Designing a minibinder for a helical groove with a charged rim

The target was a DUF1844 domain-containing protein from Deltaproteobacteria bacterium, a member of a family named for having no assigned function. The site posed a mixed chemical problem. Its helices offered greasy and aromatic side chains, among them F23, F26, V43, L50, M96 and I100, interspersed with small or polar residues such as G44, T47 and Q48. Acidic residues, D92 and E103, lay close to that greasy surface, and loops added the prolines P34, P57 and P59 along with H60. A binder therefore had to bury hydrophobic surface without placing the wrong charge, or an unsatisfied polar group, against it. All structures and binding changes described here came from a structure prediction model's view of the interface, not from laboratory measurement.

Target sequence: MPEAEASPASNDTQAQPQETQAFKAFSQGREAAPEITFSTFVVGLSTQALVHLGELPDPHTNQPAADLSAAQQLIDIIAMLEQKTRGNLDRDEQTMLEAILFELRMKYVERARH

The binder was a 75-residue minibinder that paired a four-stranded sheet with two helices. At the outset the model could not place it on the target with any confidence.

Starting binder sequence: RLSDYRLYIFELRNDDRSFFIVIEKFDGNVSIFLSLYDAFDGTFTVRRVSEEDVKDILSKFGFDEALEELDEILQ

Here is the predicted structure of the unmutated complex.
């Protein structure tokens, strides 16, 4: 049974979409709570990639530790998400995804020189 | 590494900037990262921040519900 009404109850028939977002993550950007969106998912992946690039401390050792193979894998995952979501992201999502990929690739190249 | 791993991400947005507070909890260890995306110049930066810094940010913007969740996360 597809969730054919999967979106209606959460999008159009309940509280205004903006107010629902406000109660969950913000009220017009005034209040935040954890939630999974495309942007938060990609930011999470990019944070892990930066840890593997040695740009951020490894949470297990609290020290930088590069693993370029893991970093490249995460960058490839984010690039795959960009391909799979083409034409389906809003403008803010698309431009942020492009900025993230640019930054990670730049950091990867810089790290790989060493 | 699935044992005791938790990831929490808060998004704070104004017109031109998105702030993400990324909290990673693993085996009792907590790391907090602040991500900033600026849409005008297309920059994305991430840095590690202290618990005190992130609480100051949440308090300054009046994010009381997020502060309560942060306290629960950091226990």
């Amino acid at each position: 049974m597809p969730e054919a009404e999967a979106s209606p109850a959460s999008n159009d028939t309940q509280a205004q979409p903006q107010e629902t977002q406000a109660f969950k993550a913000f009220s017009q950007g005034r209040e935040a709570a954890p939630e999974i969106t495309f942007s938060t998912f990609v930011v999470g992946l990019s944070t892990q990639a930066l840890v593997h690039l040695g740009e951020l401390p490894d949470p297990h050792t609290n020290q930088p530790a590069a693993d370029l193979s893991a970093a490249q894998q995460l960058i490839d995952i984010i690039a795959m998400l960009e391909q799979k979501t083409r034409g389906n992201l809003d403008r803010d999502e698309q431009t942020m995804l492009e900025a993230i990929l640019f930054e990670l690739r730049m950091k990867y190249v810089e790290r790989a020189r060493h | 590494r699935l044992s005791d791993y938790r990831l929490y991400i808060f998004e704070l947005r104004n017109d031109d900037r998105s702030f993400f507070i990324v909290i990673e909890k693993f085996d009792g260890n907590v790391s907090i990262f602040l991500s900033l995306y600026d849409a005008f110049d297309g920059t994305f930066t991430v840095r590690r921040v202290s618990e005190e810094d992130v609480k100051d940010i949440l308090s300054k913007f009046g994010f009381d519900e997020a502060l309560e969740e942060l306290d629960e996360i950091l226990q």

The first variant carried the replacements F10Y, on strand 1, and F20M, on strand 2. For this pair, predicted binding to the target was lower. Neither the parent sequence nor the variant had a dependable pose, so no contact could explain the drop. Y10 added a hydroxyl to an aromatic ring, while M20 exchanged a ring for a flexible chain, and the two effects could not be separated. The parent sequence stayed as it was.

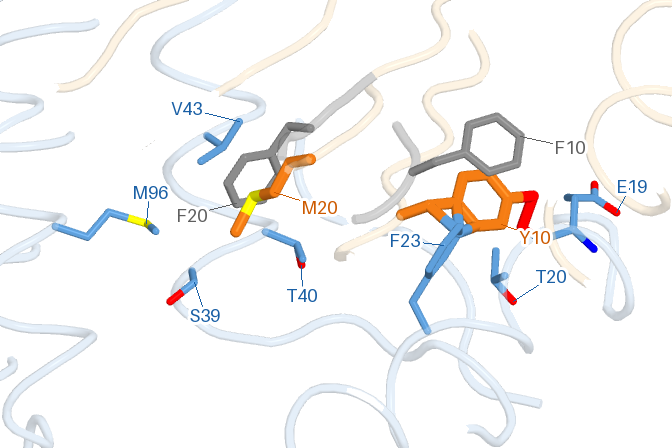
Close-up of F10Y and F20M, with the old side chains in gray, the new ones in orange, and target residues including F23, V43 and M96 in blue. In every panel, a dashed line is a polar contact in that particular model; the discussion ignores those that don't recur across predictions.

The next variant combined E11K on strand 1 with F61Y on helix 1. Computationally, the binder carrying both bound unfavorably compared with the parent sequence. E11K reversed a charge and F61Y made a ring more polar, but the placement was again too uncertain to show what either residue met on the target. Neither replacement was kept.

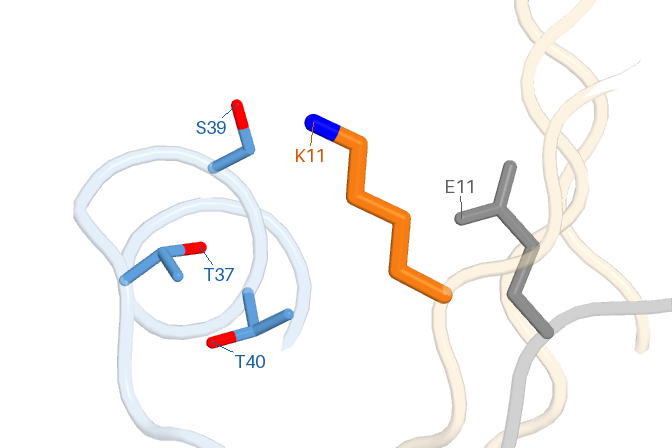
Close-up of E11K, with target residues T37, S39 and T40.

Three replacements followed together: F63Y in the loop before helix 2, and E65Q and E69R on that helix. The variant is thought to have left this binder just as able to bind the target. Helix 2 had lost negative charge and gained a positive one, yet the prediction hardly moved, and no trustworthy pose showed why. The parent sequence was retained.

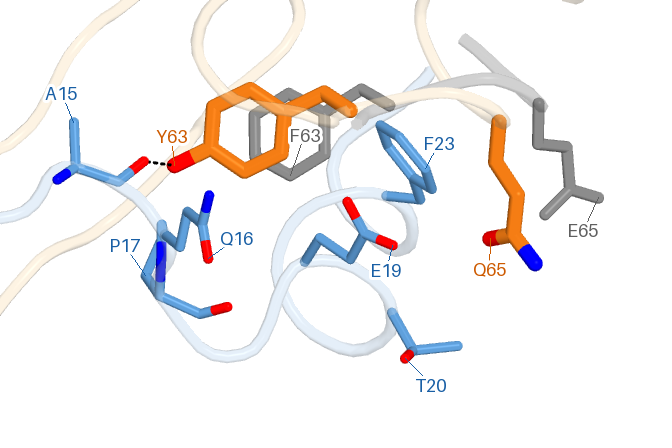
Close-up of F63Y and E65Q, with the old binder laid onto the new pose and target residues including E19, T20 and F23.

F26T on strand 2 was then tried with F63L in the loop. As a result of these replacements, predicted affinity held. T26 was smaller and more polar than the ring it replaced, while L63 stayed hydrophobic without being aromatic. With the pose still unsettled, the contacts could not say whether either side chain mattered. Neither was carried forward.

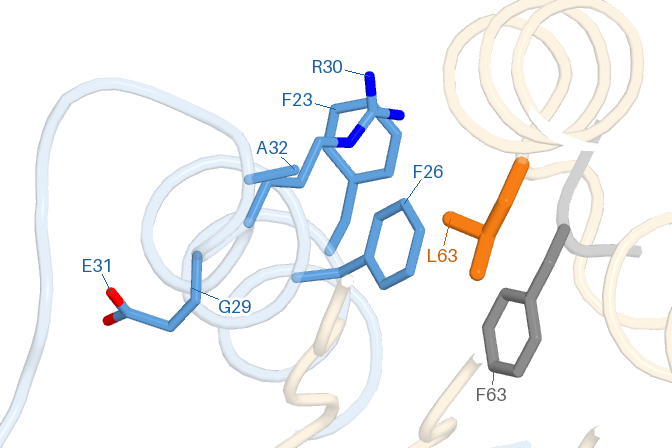
Close-up of F63L, with target residues including F23, F26 and R30.

The following variant joined L7P on strand 1 to Y37F on strand 3. When both were introduced into the parent sequence, predicted binding to the target improved. A confident pose now appeared, with F37 lying against T95, M96 and A99 of the target, while P7 had no steady contact there. Losing the tyrosine hydroxyl may have suited this largely nonpolar patch, though the pairing left the credit unassigned. Both P7 and F37 entered the parent sequence.

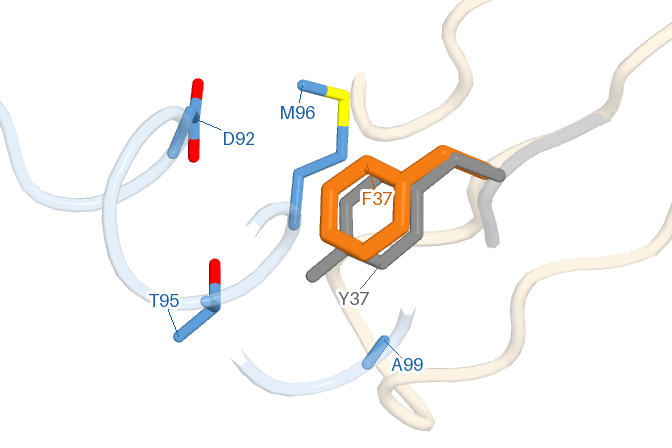
Close-up of Y37F, with target residues D92, T95, M96 and A99.

Position 37 was revisited with F37N, alongside A66V and E69G on helix 2. For this combination, predicted binding to the target was lower. In the parent sequence F37 had covered T95, M96 and A99, whereas residues 66 and 69 had touched nothing steadily. The variant lost its confident pose altogether. A small polar asparagine was probably a poor substitute for a ring at this patch, but the helix changes could have contributed. The parent sequence was unchanged.

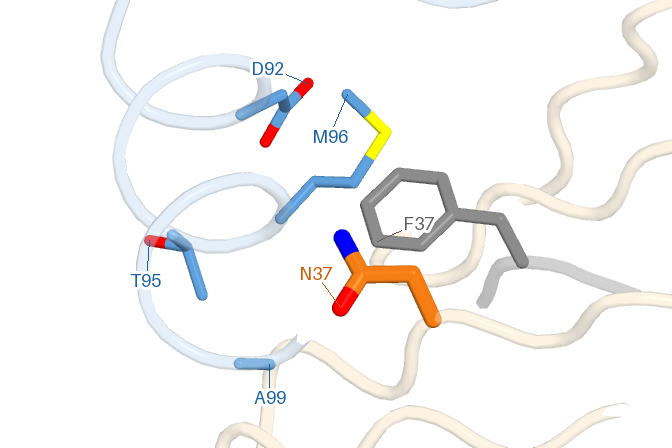
Close-up of F37N, with target residues D92, T95, M96 and A99.

Two neighbors on strand 3 were replaced next, S31T and F33W. Computationally, this binder bound unfavorably compared with the parent sequence. T31 kept the contact with P59 that S31 had made. W33 still met T47, L56 and P57 and also reached V51, but it no longer touched P59; the pose shifted, and R48 of the binder let go of P57. The larger tryptophan may have been too bulky for the existing fit. Neither replacement was kept.

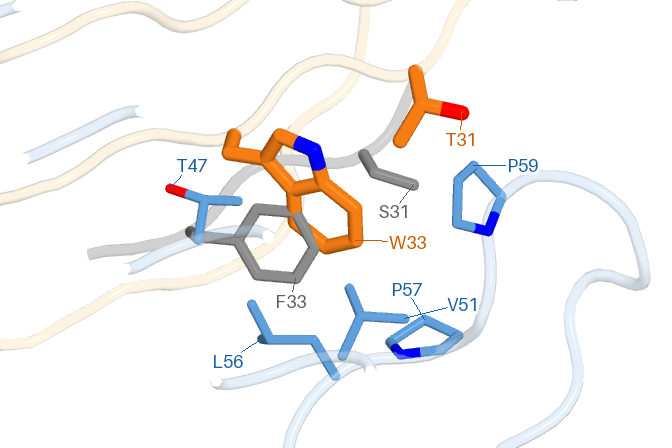
Close-up of S31T and F33W, with target residues including T47, L56 and P59.

E24Q on strand 2 was paired with V46T on strand 4. The variant is thought to have left this binder better able to bind the target. E24 had rested on P59; Q24 made only light contact with P59 and Q48. T46 kept L50 but gave up L56, while the binder's F44 gained V43. Removing a charge beside neutral residues may have helped, although the contacts alone did not settle it. Q24 and T46 were carried forward.

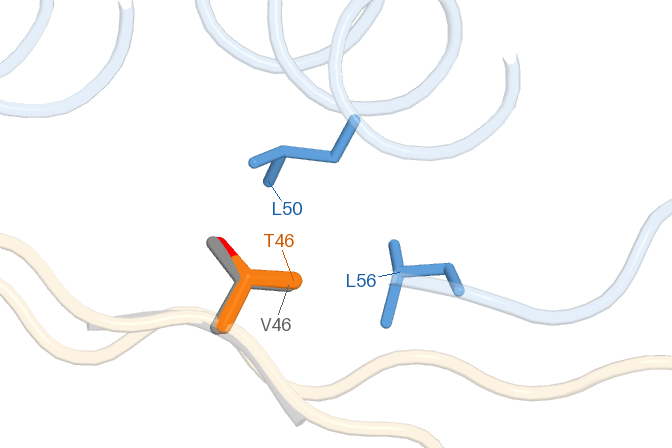
Close-up of V46T, with target residues L50 and L56.

Three sites changed together in P7Q on strand 1, F26Y on strand 2 and A39R in a loop. As a result, predicted affinity increased. Q7 came lightly against G44, where P7 had made no steady contact. Y26 kept F26's packing on H60 and added a hydrogen bond to it. R39 formed a salt bridge with D92, where A39 had reached nothing. Opposite charges offered a plausible reason for part of the gain, but no single replacement could claim it. Q7, Y26 and R39 all joined the parent sequence.

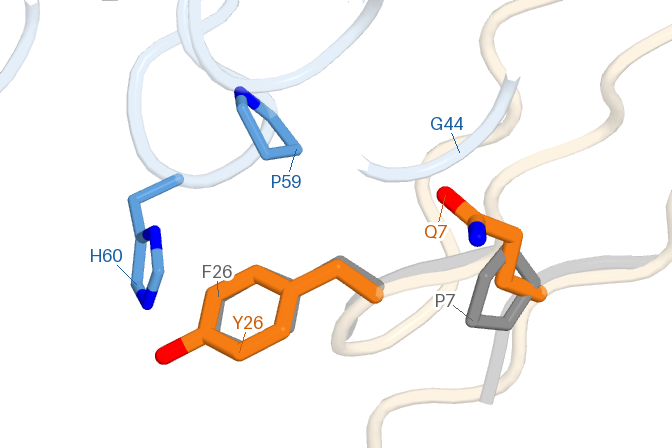
Close-up of P7Q and F26Y, with the old binder laid onto the new pose and target residues G44, P59 and H60.

F44M on strand 4 came with E72W on helix 2. When the two were introduced into the parent sequence, predicted binding to the target declined. F44 had packed against V43, A99 and I100; M44 kept I100 and picked up M96, but lost the other two. W72 gained packing on R30, where E72 had made no steady contact. A flexible methionine may have filled this pocket less well than the ring, though W72 and the shifted pose left that uncertain. Neither was kept.

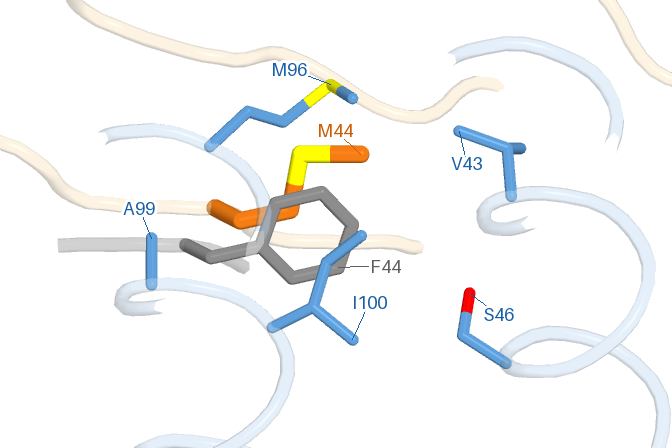
Close-up of F44M, with target residues including V43, M96 and I100.

The next variant combined Q24L on strand 2 with A66I and I73Q on helix 2. For these replacements, predicted binding to the target was steady. L24 packed on P59, but A66 and I73 had both rested on F23, and their replacements did not. Elsewhere, F63 of the binder moved onto F23, L12 onto F26 and V22 onto T47. These new hydrophobic contacts may have offset the lost ones. The parent sequence stayed in place.

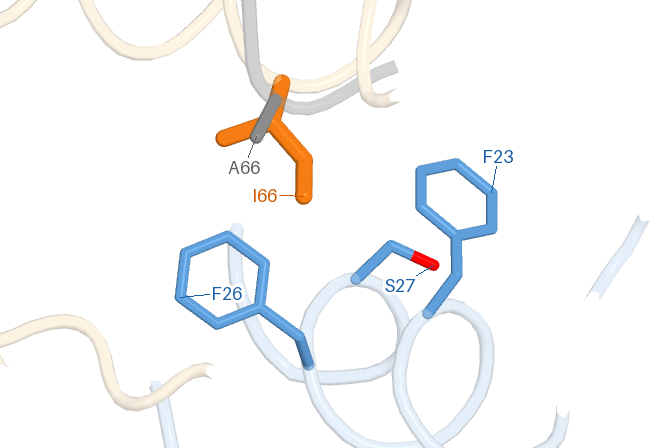
Close-up of A66I, with the old binder laid onto the new pose and target residues F23, F26 and S27.

Y26V was tested with R39K. Computationally, the binder carrying both bound comparably to the parent sequence. V26 gave up the hydrogen bond to H60 but kept packing there and added P59. K39 preserved the salt bridge with D92, as its matching positive charge would suggest. V22 and F63 also gained contacts with T47 and F23, respectively, so the steady result could not be taken as the worth of one hydrogen bond. Neither replacement was kept.

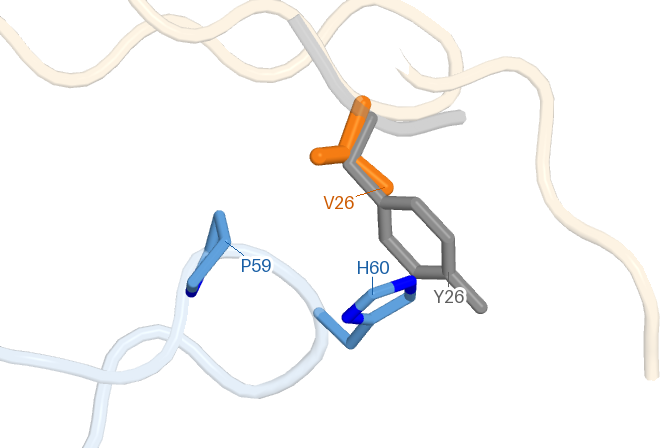
Close-up of Y26V, with the old binder laid onto the new pose and target residues P59 and H60.

E11R on strand 1 was joined by F44L and R48I, both on strand 4. The variant is thought to have left this binder far less able to bind the target. R11 made only light contacts, as E11 had, around S39 and T40. L44 kept I100 but lost V43 and A99, and I48 kept P57 but lost a hydrogen bond to N62. Less hydrophobic cover from residue 44 was one likely factor among several. New contacts from V22 to T47 and from N29 to the backbone of P59 did not rescue the prediction, and the parent sequence remained.

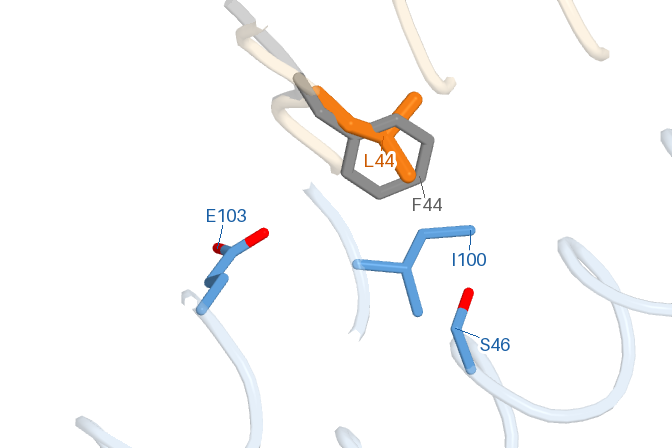
Close-up of F44L, with the old binder laid onto the new pose and target residues S46, I100 and E103.

F44L returned in different company, with F33Q on strand 3 and R48G on strand 4. As a result, predicted affinity decreased by a large margin. Q33 held on to T47 and L56 but not P57. L44 again kept only I100 from the old set, and G48, with no side chain, lost the bond to N62 and merely brushed L56. The loss of nonpolar surface fit the result, but it was spread over several positions. None of these replacements was carried forward.

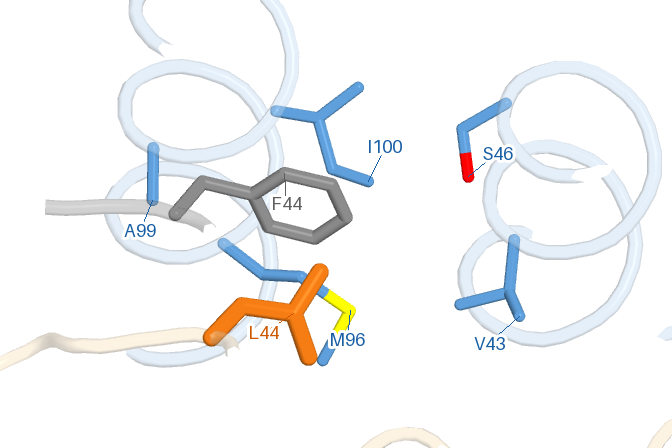
Close-up of F44L, with target residues including V43, A99 and I100.

I9V on strand 1 then accompanied F37W on strand 3. When both were introduced into the parent sequence, predicted binding to the target improved. V9 kept I9's contact with T40 and added V43. W37 retained T95 and M96, regained A99 and formed a hydrogen bond to D92. Q7 also settled more firmly, packing on G44 and Q48 and bonding through its side chain to the backbone of G44. Tryptophan's combination of a broad ring and a polar NH plausibly suited a greasy patch beside an acid. V9 and W37 were carried forward together.

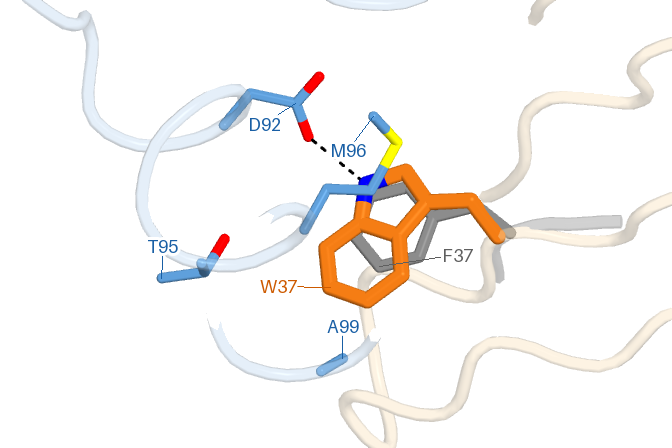
Close-up of F37W, with the old binder laid onto the new pose and target residues D92, T95, M96 and A99.

The next pair was T45D on strand 4 and E65D on helix 2. For this variant, predicted binding to the target was steady. D45 put a negative charge near E103, normally an unfavorable neighbor, and the shorter D65 exchanged E65's packing on K24 for a light touch on S27. N29 also lost its hydrogen bonds to the backbone of P59 and H60. The contacts did not explain why so little changed overall. The parent sequence was kept.

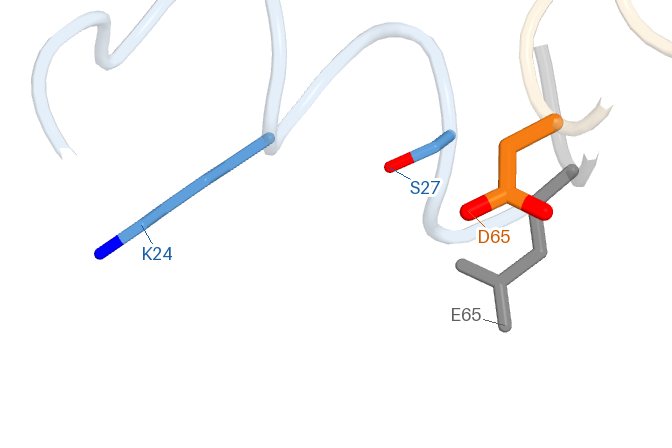
Close-up of E65D, with target residues K24 and S27.

E65D was tried again, now with R48E on strand 4 and E51L on helix 1. Computationally, this binder bound comparably to the parent sequence. E48 still packed on P57 but lost the hydrogen bond to N62; L51, like E51, made no steady contact; and D65 only grazed K24. Y8 and F10 both gained P34, which may have balanced the losses. None of the replacements entered the parent sequence.

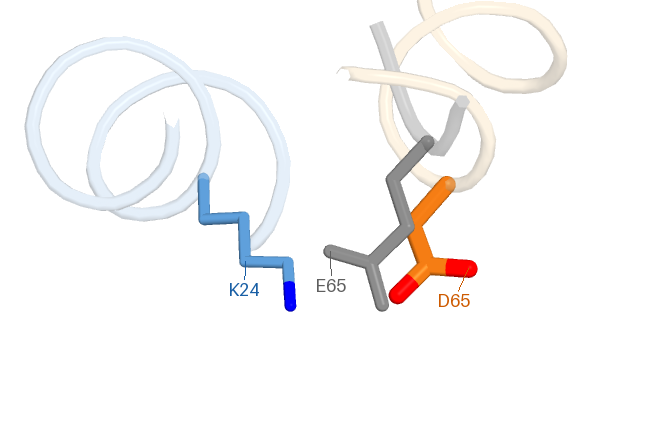
Close-up of E65D, with target residue K24.

F33S on strand 3 came with F63Y in the loop and E65P on helix 2. The variant is thought to have left this binder just as able to bind the target. S33 kept only L56 from F33's contacts with T47, L56 and P57, and P65 lost K24. Y63, however, reached E19 and F23, where F63 had made no steady contact. That new aromatic contact may have compensated for the smaller residue at 33. The parent sequence was unchanged.

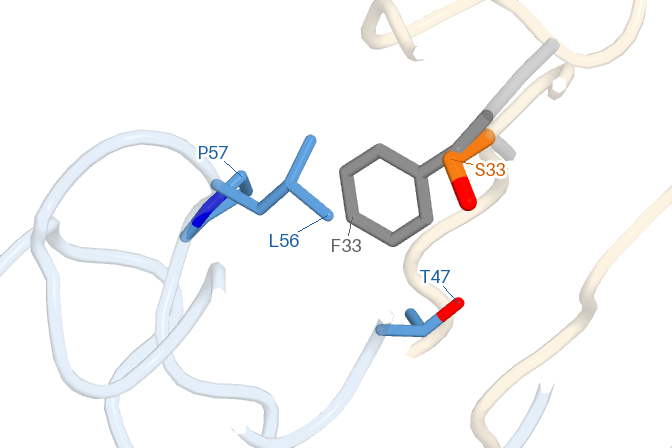
Close-up of F33S, with target residues T47, L56 and P57.

The following variant combined F33I and L36I on strand 3 with R48E on strand 4. As a result, predicted affinity increased. I33 kept T47 and L56 while releasing P57; I36, like L36, touched nothing steadily; and E48 packed on P57 without R48's bond to N62. Y5 gained a hydrogen bond to Q48 and F10 gained P34, while Q7's packing and N29's bond to the backbone of P59 were lost. A compact, branched hydrophobic residue may have suited position 33, but the three replacements were not separated. I33, I36 and E48 were all carried forward.

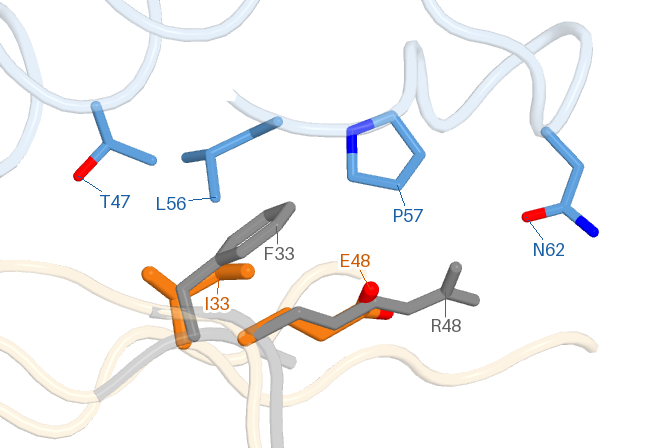
Close-up of F33I and R48E, with target residues T47, L56, P57 and N62.

That last parent sequence was the best design overall, and its predicted binding was far better than the starting binder's.

Final binder sequence: RLSDYRQYVFELRNDDRSFFIVIQKYDGNVSIILSIWDRFDGTFTTREVSEEDVKDILSKFGFDEALEELDEILQ

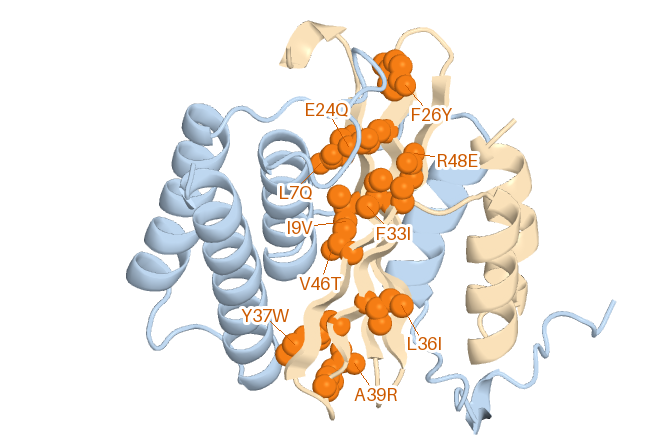
The whole final complex, with the target in pale blue, the binder in pale orange, and the side chains that differ from the start shown as orange spheres.

Taken together, the predictions favored a binder with a hydrophobic core and a few well-placed polar groups. At position 37 they favored an aromatic side chain against T95, M96 and A99; tryptophan also bonded to D92, while asparagine came with a loss. At position 44, phenylalanine packed on V43, M96 and I100 in the final model, and every variant that replaced it with leucine or methionine fell, though always with other changes present. F10 and F20 supplied further aromatic cover, V9 met T40 and V43, and V22 met T47.

Around D92, the predictions favored positive charge. R39 and the never-altered R13 both formed salt bridges there, and lysine at 39 kept the charge pairing. Q7 bonded to Q48 and to the backbone of G44, which suited a polar side chain at that spot. Position 33 favored isoleucine over the bulkier tryptophan, but serine's steady result warned against a strict rule. On helix 2, A66, L70 and I73 lay against F23, although changes at 66 and 73 were once absorbed by contacts elsewhere.

Some positions looked forgiving. Residues 63 and 65 accepted several side chains without a clear change, and position 48 did well with glutamate despite losing its bond to N62. The choices to avoid, on these predictions, were shrinking the ring at 44, placing a small polar residue at 37, and putting a positive charge at 11, where both attempts fell in mixed company. Because most replacements were tested together, these remained preferences to test one at a time, not settled rules.